The target is a bacterial Fis family transcriptional regulator.

Target sequence: MRKSDKKIENSLRESLTQVCELALEQVEGFAWITHLVNYHKFPQSLRIVCVFNTNAELSEAKANKQDEYLIGLIEQELAKVAIKIGDLTNKVSFDTEEKCSSQAEGKWDRRLQGHK

Starting nanobody, numbered sequentially along the chain: QWQLVESGGGLVQAGGSLRLSCTASGFIFSLWIMGWYRQTAGNEREWVAFIDSDGSTNYADSVKGRFTISRDNAKNTVYLQMNSLKPEDTAVYYCAARRFLEGYPLYGFTLWGQGTPVTVSS

Predicted starting complex, target first:
């Protein structure tokens, strides 16, 4: 890992930790967040996955535009660490523990490959 | 909403026993690492025990041999059996849930319950 890649990774960790703390308080059903990245193709390769507990909770969150809220929060926190990505809508995806359990035996390492 | 609710705390004499319970709401329990932390006033929370989704357990050195963690996935419940209690075990005990992702960073690392106070008198 190059020194510049480590700096980017640390910035992503700082910003997404803040996003997660706020989302756990403000978005019903939100569970956790991760990112996927190939540093050799950053920032275009960046993908962010927001995970909810149940399908019903994610559906309700989308009905209340909390997916749009989360995308905005991610953009805001990334900007604080000098990471500016224009339209995040195509780089942020949503999933659930319920769907991972039923479709991937709860194995996120397999399921996250589909979010790249 | 994802919730963790602890119960079973209280006042007990040194050498006594308590059994703490933590019930999870939602469909994540069997895939999550469950654990217990404790906190005394003015100090950071310290881990006590955890139990992985496969039933593997780990304990802090200060509680080994006295405390046993277990889980019942059918009831979405984790337990902490506390035996041979000492005044030093006095704390607020918190149930915690976490996911571990090998090879991926995870943010939202630990979900916390509200805590259940345990007082061990001499």
């Amino acid at each position: 890992m190059r020194k510049s890649d480590k700096k980017i990774e640390n910035s992503l960790r700082e910003s997404l930790t803040q996003v997660c703390e706020l989302a756990l308080e403000q978005v019903e059903g939100f569970a956790w967040i991760t990112h996927l990245v190939n540093y050799h193709k950053f920032p275009q390769s960046l993908r962010i996955v927001c995970v909810f507990n149940t399908n019903a909770e994610l559906s309700e969150a989308k009905a209340n535009k909390q997916d749009e809220y989360l995308i905005g929060l991610i953009e805001q926190e990334l900007a604080k660490v000098a990471i500016k990505i224009g339209d995040l809508t195509n780089k942020v995806s949503f999933d659930t523990e319920e769907k991972c359990s039923s479709q991937a035996e709860g194995k996120w390492d397999r399921r996250l490959q589909g979010h790249k | 909403q994802w919730q963790l609710v602890e119960s079973g705390g209280g006042l007990v004499q040194a050498g006594g026993s308590l059994r703490l319970s933590c019930t999870a709401s939602g469909f994540i329990f069997s895939l999550w690492i469950m654990g217990w932390y404790r906190q005394t006033a003015g100090n950071e929370r310290e881990w006590v025990a955890f139990i992985d989704s496969d039933g593997s357990t780990n304990y802090a050195d200060s509680v080994k041999g006295r405390f046993t963690i277990s889980r019942d996935n059918a009831k979405n419940t984790v337990y902490l059996q506390m035996n041979s209690l000492k005044p030093e075990d006095t704390a607020v005990y918190y149930c915690a849930a976490r996911r571990f992702l090998e090879g991926y960073p995870l943010y939202g690392f630990t979900l916390w319950g509200q805590g259940t106070p345990v007082t061990v008198s001499s």

All structures and binding outcomes here were computed rather than measured.

Round 1 tried Pro105Gly/Gly108Thr in CDR3, and predicted binding moved downward from the starting design. Binder Pro105 had rested against target His35 and made a backbone hydrogen bond to target Thr34, while binder Gly108 only grazed the surface. The variant could not be placed reliably. Trading rigid proline for flexible glycine may have loosened the loop, though neither mutation was tested alone.

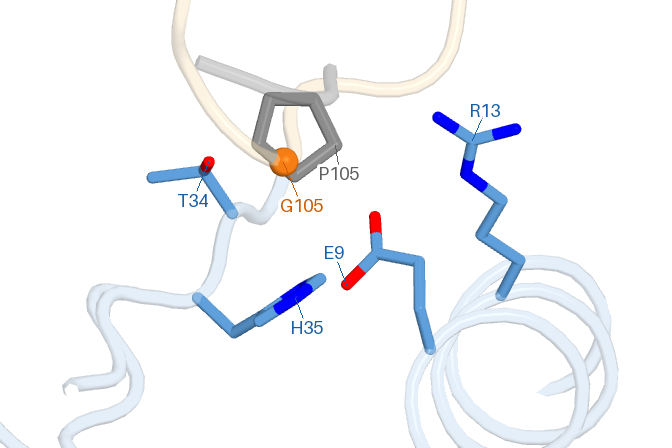
Pro105Gly, with the old side chain in gray, the new one in orange, and target Glu9, Arg13, Thr34 and His35 in blue. Throughout, dashed lines are the polar contacts of just the one model drawn; the discussion ignores those that don't recur across predictions.

Round 2 modified CDR3 through Arg99Tyr/Tyr107Phe, and predicted affinity fell, leaving no dependable structure. Tyrosine could not replace the salt bridge from binder Arg99 to target Glu97. Phenylalanine kept the ring of binder Tyr107 but lacked the hydroxyl that presumably made its hydrogen bond to target His35. Either loss could have mattered.

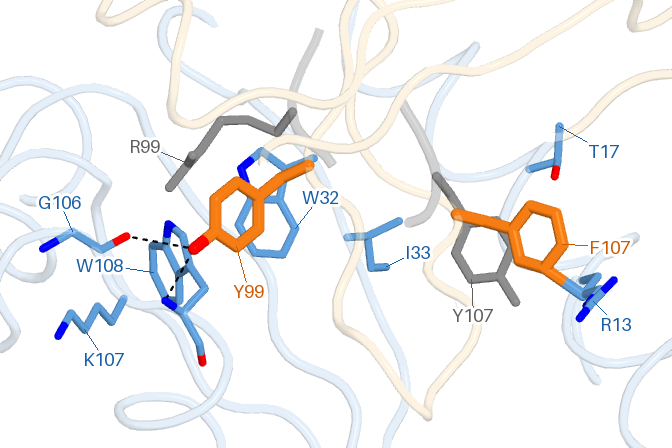
Arg99Tyr/Tyr107Phe with target Arg13, Thr17, Trp32, Ile33, Gly106, Lys107 and Trp108.

Round 3's pair, Leu106Thr/Tyr107Phe, underperformed the parent sequence in the predictions, and its placement was uncertain. Binder Leu106 had lain against target Trp32, and threonine offered less nonpolar surface for that ring. A second setback involving Tyr107Phe cast suspicion on the missing hydroxyl without isolating it.

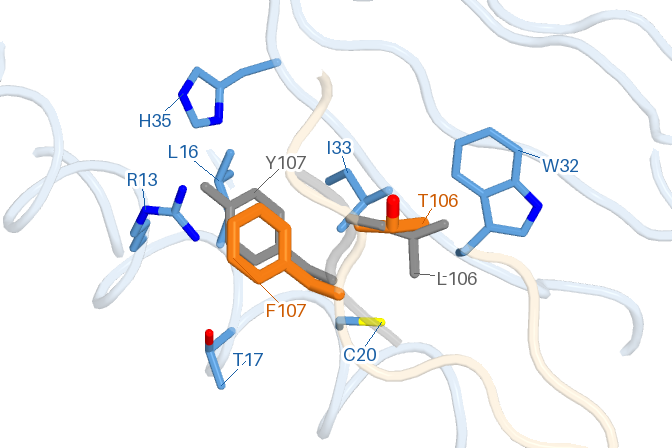
Leu106Thr/Tyr107Phe with target residues including Arg13, Leu16, Trp32, Ile33 and His35.

In round 4's Tyr104Thr variant, the binder's modelled hold on the target was weaker. This CDR3 tyrosine had contacted target Leu36, Asp109 and Leu112 and hydrogen-bonded to target Gln113. No trustworthy pose emerged, but threonine was probably too short and polar to cover the two leucines.

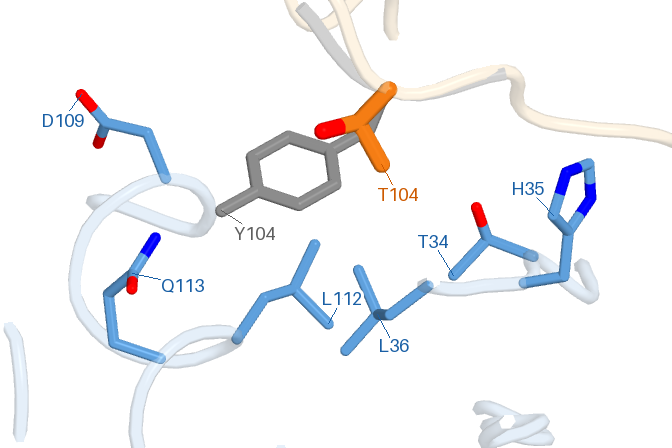
Tyr104Thr with target Thr34, His35, Leu36, Asp109, Leu112 and Gln113.

Given Gly108Glu in round 5, predicted binding stayed about level, and the parent sequence was retained. The binder's glycine had brushed target Cys20, Leu24, Ala31 and Trp32, whereas the glutamate made no lasting contact. Its charge may simply have faced solvent.

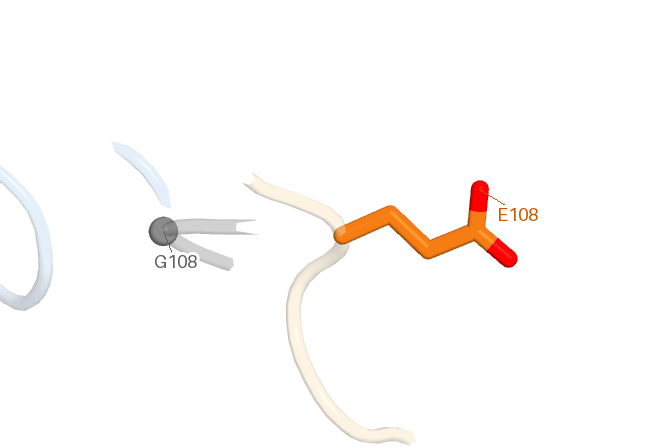
Gly108Glu, with the old binder laid onto the new pose and no target residue near enough to draw.

For round 6, my reading of the predictions was that Glu102His/Leu106Trp strengthened binding, and both CDR3 mutations were carried forward. Binder Glu102 had lacked a steady partner, while His102 lightly touched target Asp109, perhaps easing repulsion between two acids. Binder Trp106 met target Trp32 as leucine had, but offered a broader surface. Elsewhere, binder Ile28 gained contact with target Ser101, and binder Phe109 with target Leu24. Neither mutation could be credited separately.

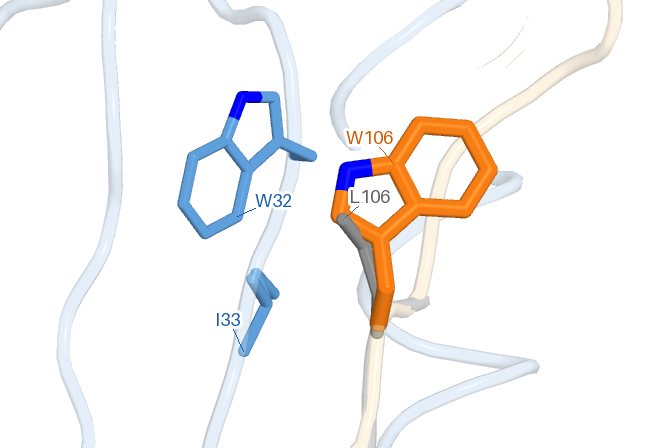
Leu106Trp with target Trp32 and Ile33.

After Phe109Ser in round 7, computed binding moved upward, and the mutation joined the parent sequence. The CDR3 phenylalanine had leaned on target Leu24, which serine scarcely reached. The contacts did not explain this gain, though they suggested that the ring's packing was dispensable.

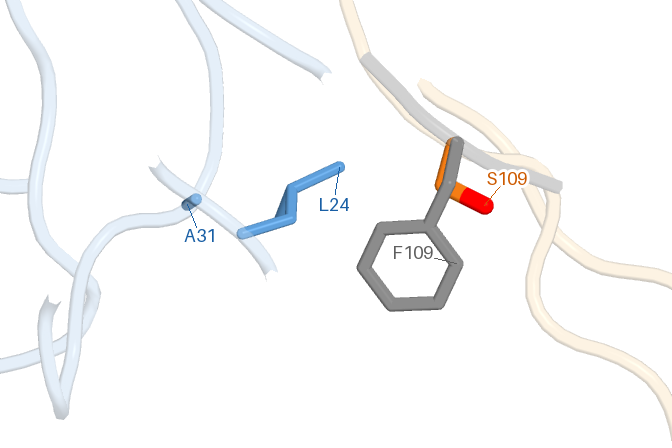
Phe109Ser with target Leu24 and Ala31.

Round 8 altered the binder through Tyr107Leu, and predicted affinity fell sharply, with no reliable pose. The tyrosine had sat between the target's helix, at Arg13 and Leu16, and its strand, at Ile33, Thr34 and His35. It had also paired backbones with target Ile33 and hydrogen-bonded to target His35. Leucine had neither the flat ring nor the polar tip, so hydrophobicity alone was apparently insufficient here.

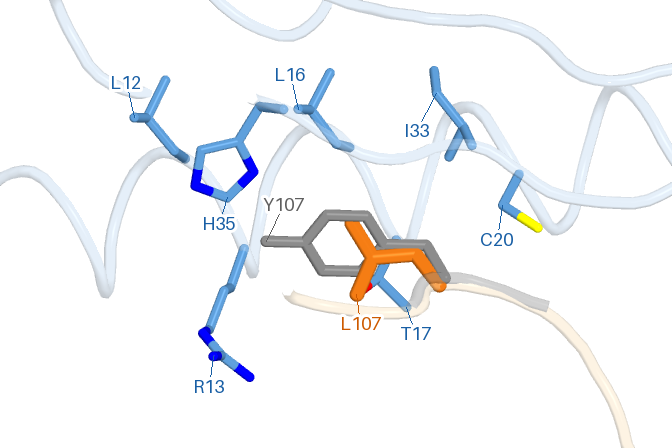
Tyr107Leu with target Leu12, Arg13, Leu16, Thr17, Cys20, Ile33 and His35.

Round 9's pair, Arg99Lys/Tyr104Leu, roughly matched the parent sequence in predicted binding and was not kept. Binder Lys99 preserved the salt bridge to target Glu97, lost arginine's hydrogen bond to the target Gly106 backbone, and settled against target Trp32. Binder Leu104 still covered target Leu36 and Leu112 but gave up target Asp109 and Gln113. Set beside the threonine result, this suggested that nonpolar bulk was the main need at binder position 104.

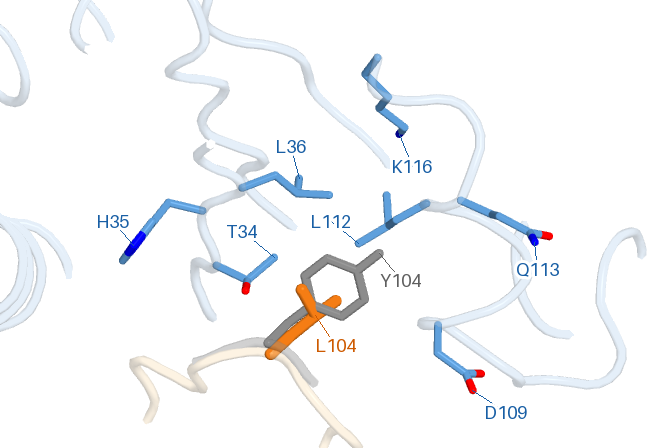
Tyr104Leu with target residues including Leu36, Asp109, Leu112 and Gln113.

In round 10's Arg99Asp/Pro105Gln variant, the predicted grip was far weaker, and no convincing complex emerged. Aspartate put a negative charge where arginine had paired with target Glu97. Glutamine removed the proline that had sat on the target's strand at Thr34 and His35. Charge repulsion and a slacker loop were both plausible causes.

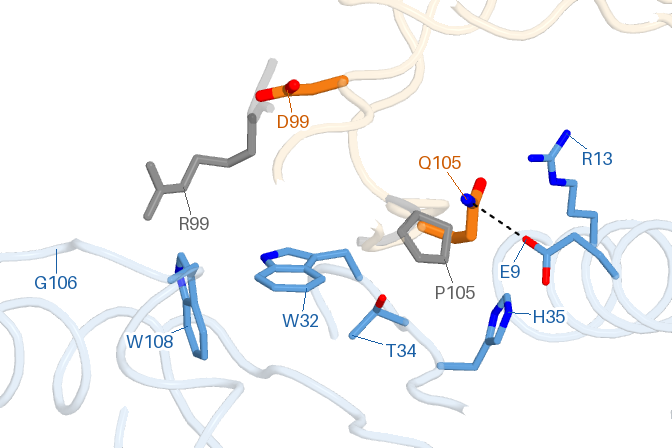
Arg99Asp/Pro105Gln with target residues including Trp32, Thr34, His35, Gly106 and Trp108.

With Trp32Tyr in the binder's CDR1, computed binding stayed about level in round 11, so the tryptophan remained. It had only skimmed target Glu97, and tyrosine made similarly faint contact with target Ala31, Asn53 and Glu97. Either aromatic seemed adequate at this lightly engaged position.

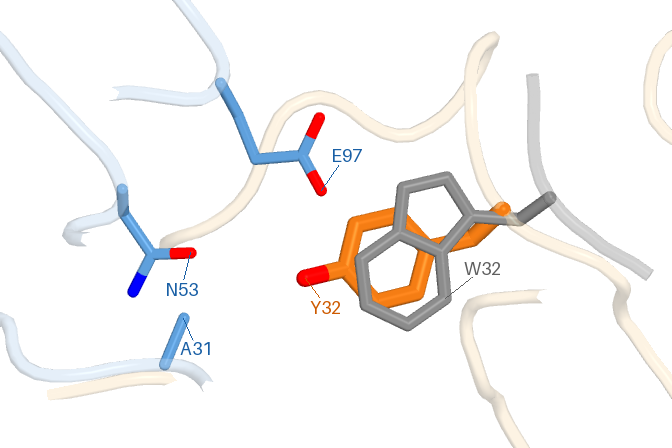
Binder Trp32Tyr with target Ala31, Asn53 and Glu97.

Going by the model, I took Arg99His in round 12 to strengthen binding, and it entered the parent sequence. Arginine's salt bridge to target Glu97 and hydrogen bond to the target Gly106 backbone gave way to a histidine that hydrogen-bonded to Glu97 and nestled against both it and target Trp32. Binder Ile28 also gained packing with target Glu97 and Glu98, and binder Leu31 with target Glu97. The compact ring may have let CDR1 approach more closely.

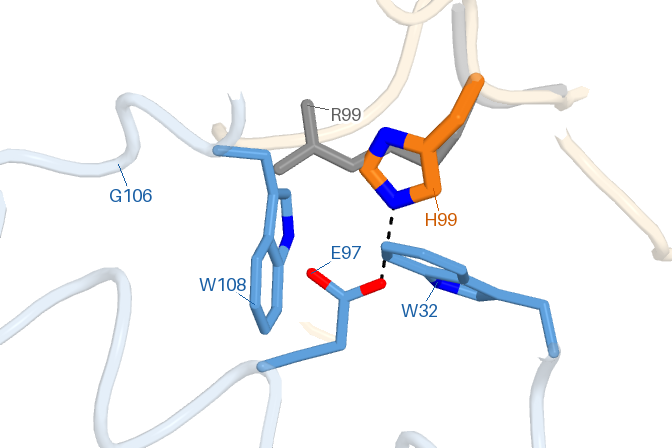
Arg99His with target Trp32, Glu97, Gly106 and Trp108.

After Pro105Thr/Trp106Ser in round 13, modelled binding moved steeply downward, and the binder's position became uncertain. The pair removed both the proline lying against target His35 and the large ring lying against target Trp32. CDR3 probably lost shape and packing along that strand, although each mutation's share was unknown.

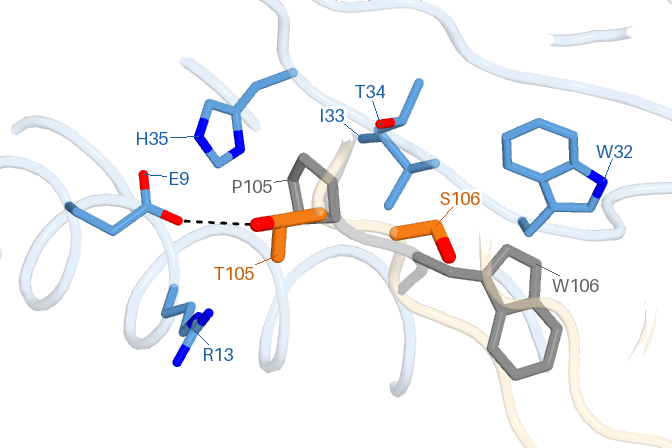
Pro105Thr/Trp106Ser with target Glu9, Arg13, Trp32, Ile33, Thr34 and His35.

Round 14 changed CDR3 through Leu101Val, and expected affinity fell a long way. Valine still touched target Trp32 and Trp108, as leucine had. However, binder Leu31 lost its packing with target Glu97 and Ser101, and binder His99 its packing with target Glu97. The shorter, beta-branched side chain may have kept its own contacts by shifting the surrounding loops.

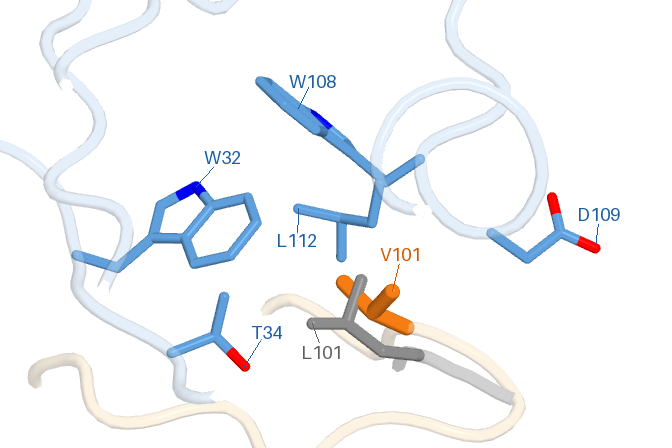
Leu101Val with target Trp32, Thr34, Trp108, Asp109 and Leu112.

Round 15's mutation, Gly26Leu in CDR1, was predicted to underperform the parent sequence. Glycine had just reached target Asn53, while leucine found no stable partner. Binder Trp2 picked up target Asn53 and binder Phe27 picked up target Thr54 and Glu98, but binder Ile28 lost target Glu97. Glycine perhaps permitted a loop shape worth more than the added contacts.

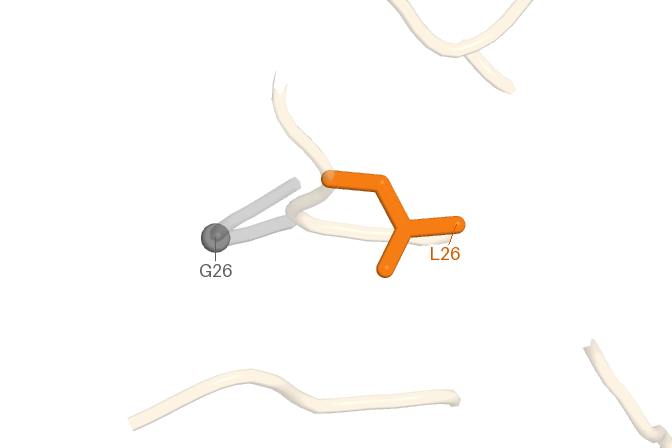
Gly26Leu, with the old binder overlaid on the new pose and no target residue within drawing range.

In round 16's Leu31Phe/Tyr107Leu variant, the computed hold was much weaker, with no credible pose. Binder Leu31, in CDR1, had contacted target Glu97, Ser101 and Gly106, while binder Tyr107 had bridged the target's helix and strand. Tyr107Leu had already been very costly alone, so this said little about phenylalanine at binder position 31.

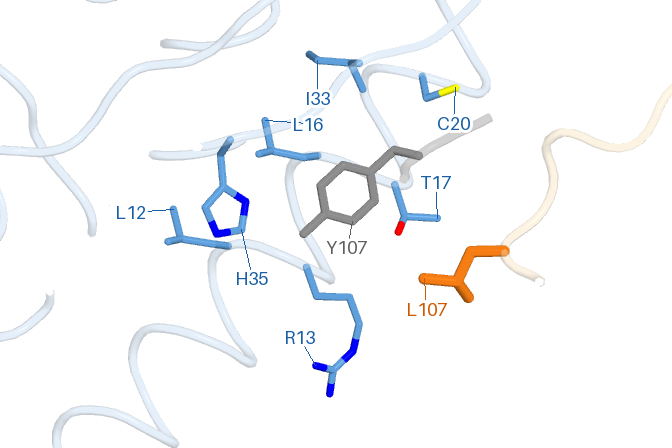
Tyr107Leu, with the variant laid onto the earlier design's pose, among target residues including Arg13, Leu16, Cys20, Ile33 and His35.

Given Leu31Asn in round 17, predicted binding rose greatly, and the mutation was kept. Asparagine preserved leucine's contacts with target Ser101 and Gly106 and hydrogen-bonded to both the backbone and side chain of target Glu97. An amide of similar size apparently suited this polar patch better than a hydrocarbon. Binder Ile28 gained a backbone hydrogen bond to target Asn53, and framework Trp2 settled onto target Ala31 and Asn53. Some packing was lost, between binder Ile28, His99 and Leu101 and target Glu98, Glu97 and Trp108, respectively.

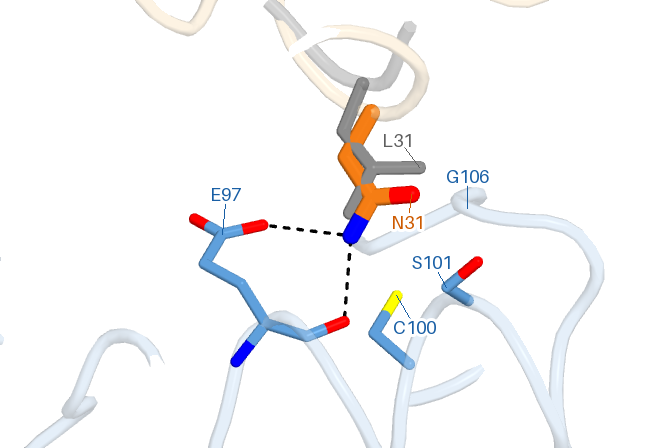
Leu31Asn with target Glu97, Cys100, Ser101 and Gly106.

My reading of round 18 was that Leu101Trp greatly weakened predicted binding. Leucine had rested on target Trp32, whereas tryptophan held no consistent contact, possibly because it was too large to fit. Binder His102 lost its hydrogen bonds to target Asp109, and binder Trp32 came off target Trp32. A hydrogen bond from binder Tyr104 to target Gln113 and packing of binder Tyr107 against target Thr17 appeared but did not compensate.

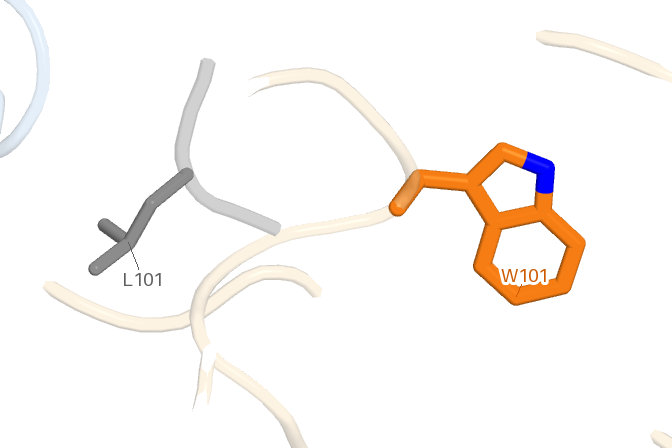
Leu101Trp, with the old binder superimposed on the new pose and no target residue close enough to show.

After His99Arg in round 19, modelled binding moved far downward, so histidine stayed. It had touched target Trp32 and Trp108 and hydrogen-bonded to target Glu97. Arginine lay against target Trp32 and Glu97 and restored the salt bridge and the bond to the target Gly106 backbone, while binder Leu101 and Tyr104 gained contacts too. Yet binder Trp2 left target Ala31 and Asn53, and binder Ile28 lost its bond to that asparagine. As in round 12, arginine seemed to satisfy its own partners at the expense of the CDR1 side of the interface.

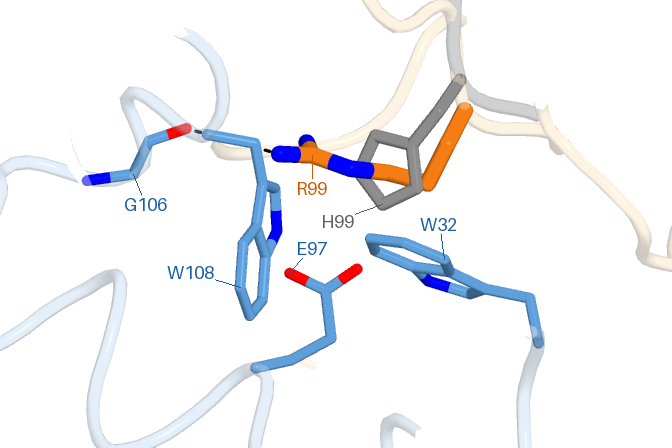
His99Arg with target Trp32, Glu97, Gly106 and Trp108.

The best design overall came from round 17 and carried Leu31Asn/Arg99His/Glu102His/Leu106Trp/Phe109Ser. It was predicted to bind far better than the start, with a confidently modelled interface.

Final sequence: QWQLVESGGGLVQAGGSLRLSCTASGFIFSNWIMGWYRQTAGNEREWVAFIDSDGSTNYADSVKGRFTISRDNAKNTVYLQMNSLKPEDTAVYYCAARHFLHGYPWYGSTLWGQGTPVTVSS

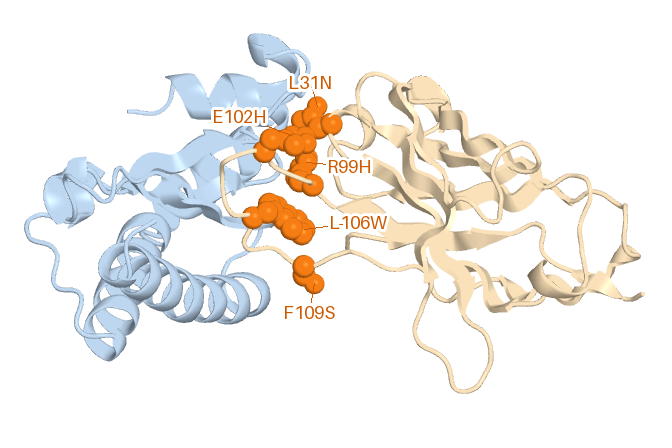
The whole final complex, with the target in pale blue, the binder in pale orange, and side chains that differ from the start as orange spheres.

The predictions favored a CDR3 fitted along the target strand from Trp32 to Leu36. On the binder, that meant tyrosine at 107 between strand and helix, a sizeable hydrophobic group at 104, and leucine at 101. Binder Pro105, Trp106 and His102 met target His35, Trp32 and Asp109, respectively, though these positions were only tested in paired mutations. Around target Glu97, the predictions preferred compact hydrogen-bonding side chains, namely histidine at binder 99 and asparagine at binder 31. Small residues did better at binder 26 and 109.

The predictions argued against leucine at binder 107 or 26, threonine at 104, valine or tryptophan at 101, and a return to arginine at 99. Less certainly, they disfavored replacing binder Pro105, removing the hydroxyl of binder Tyr107, or placing an acid at 99 or a small polar residue at 106.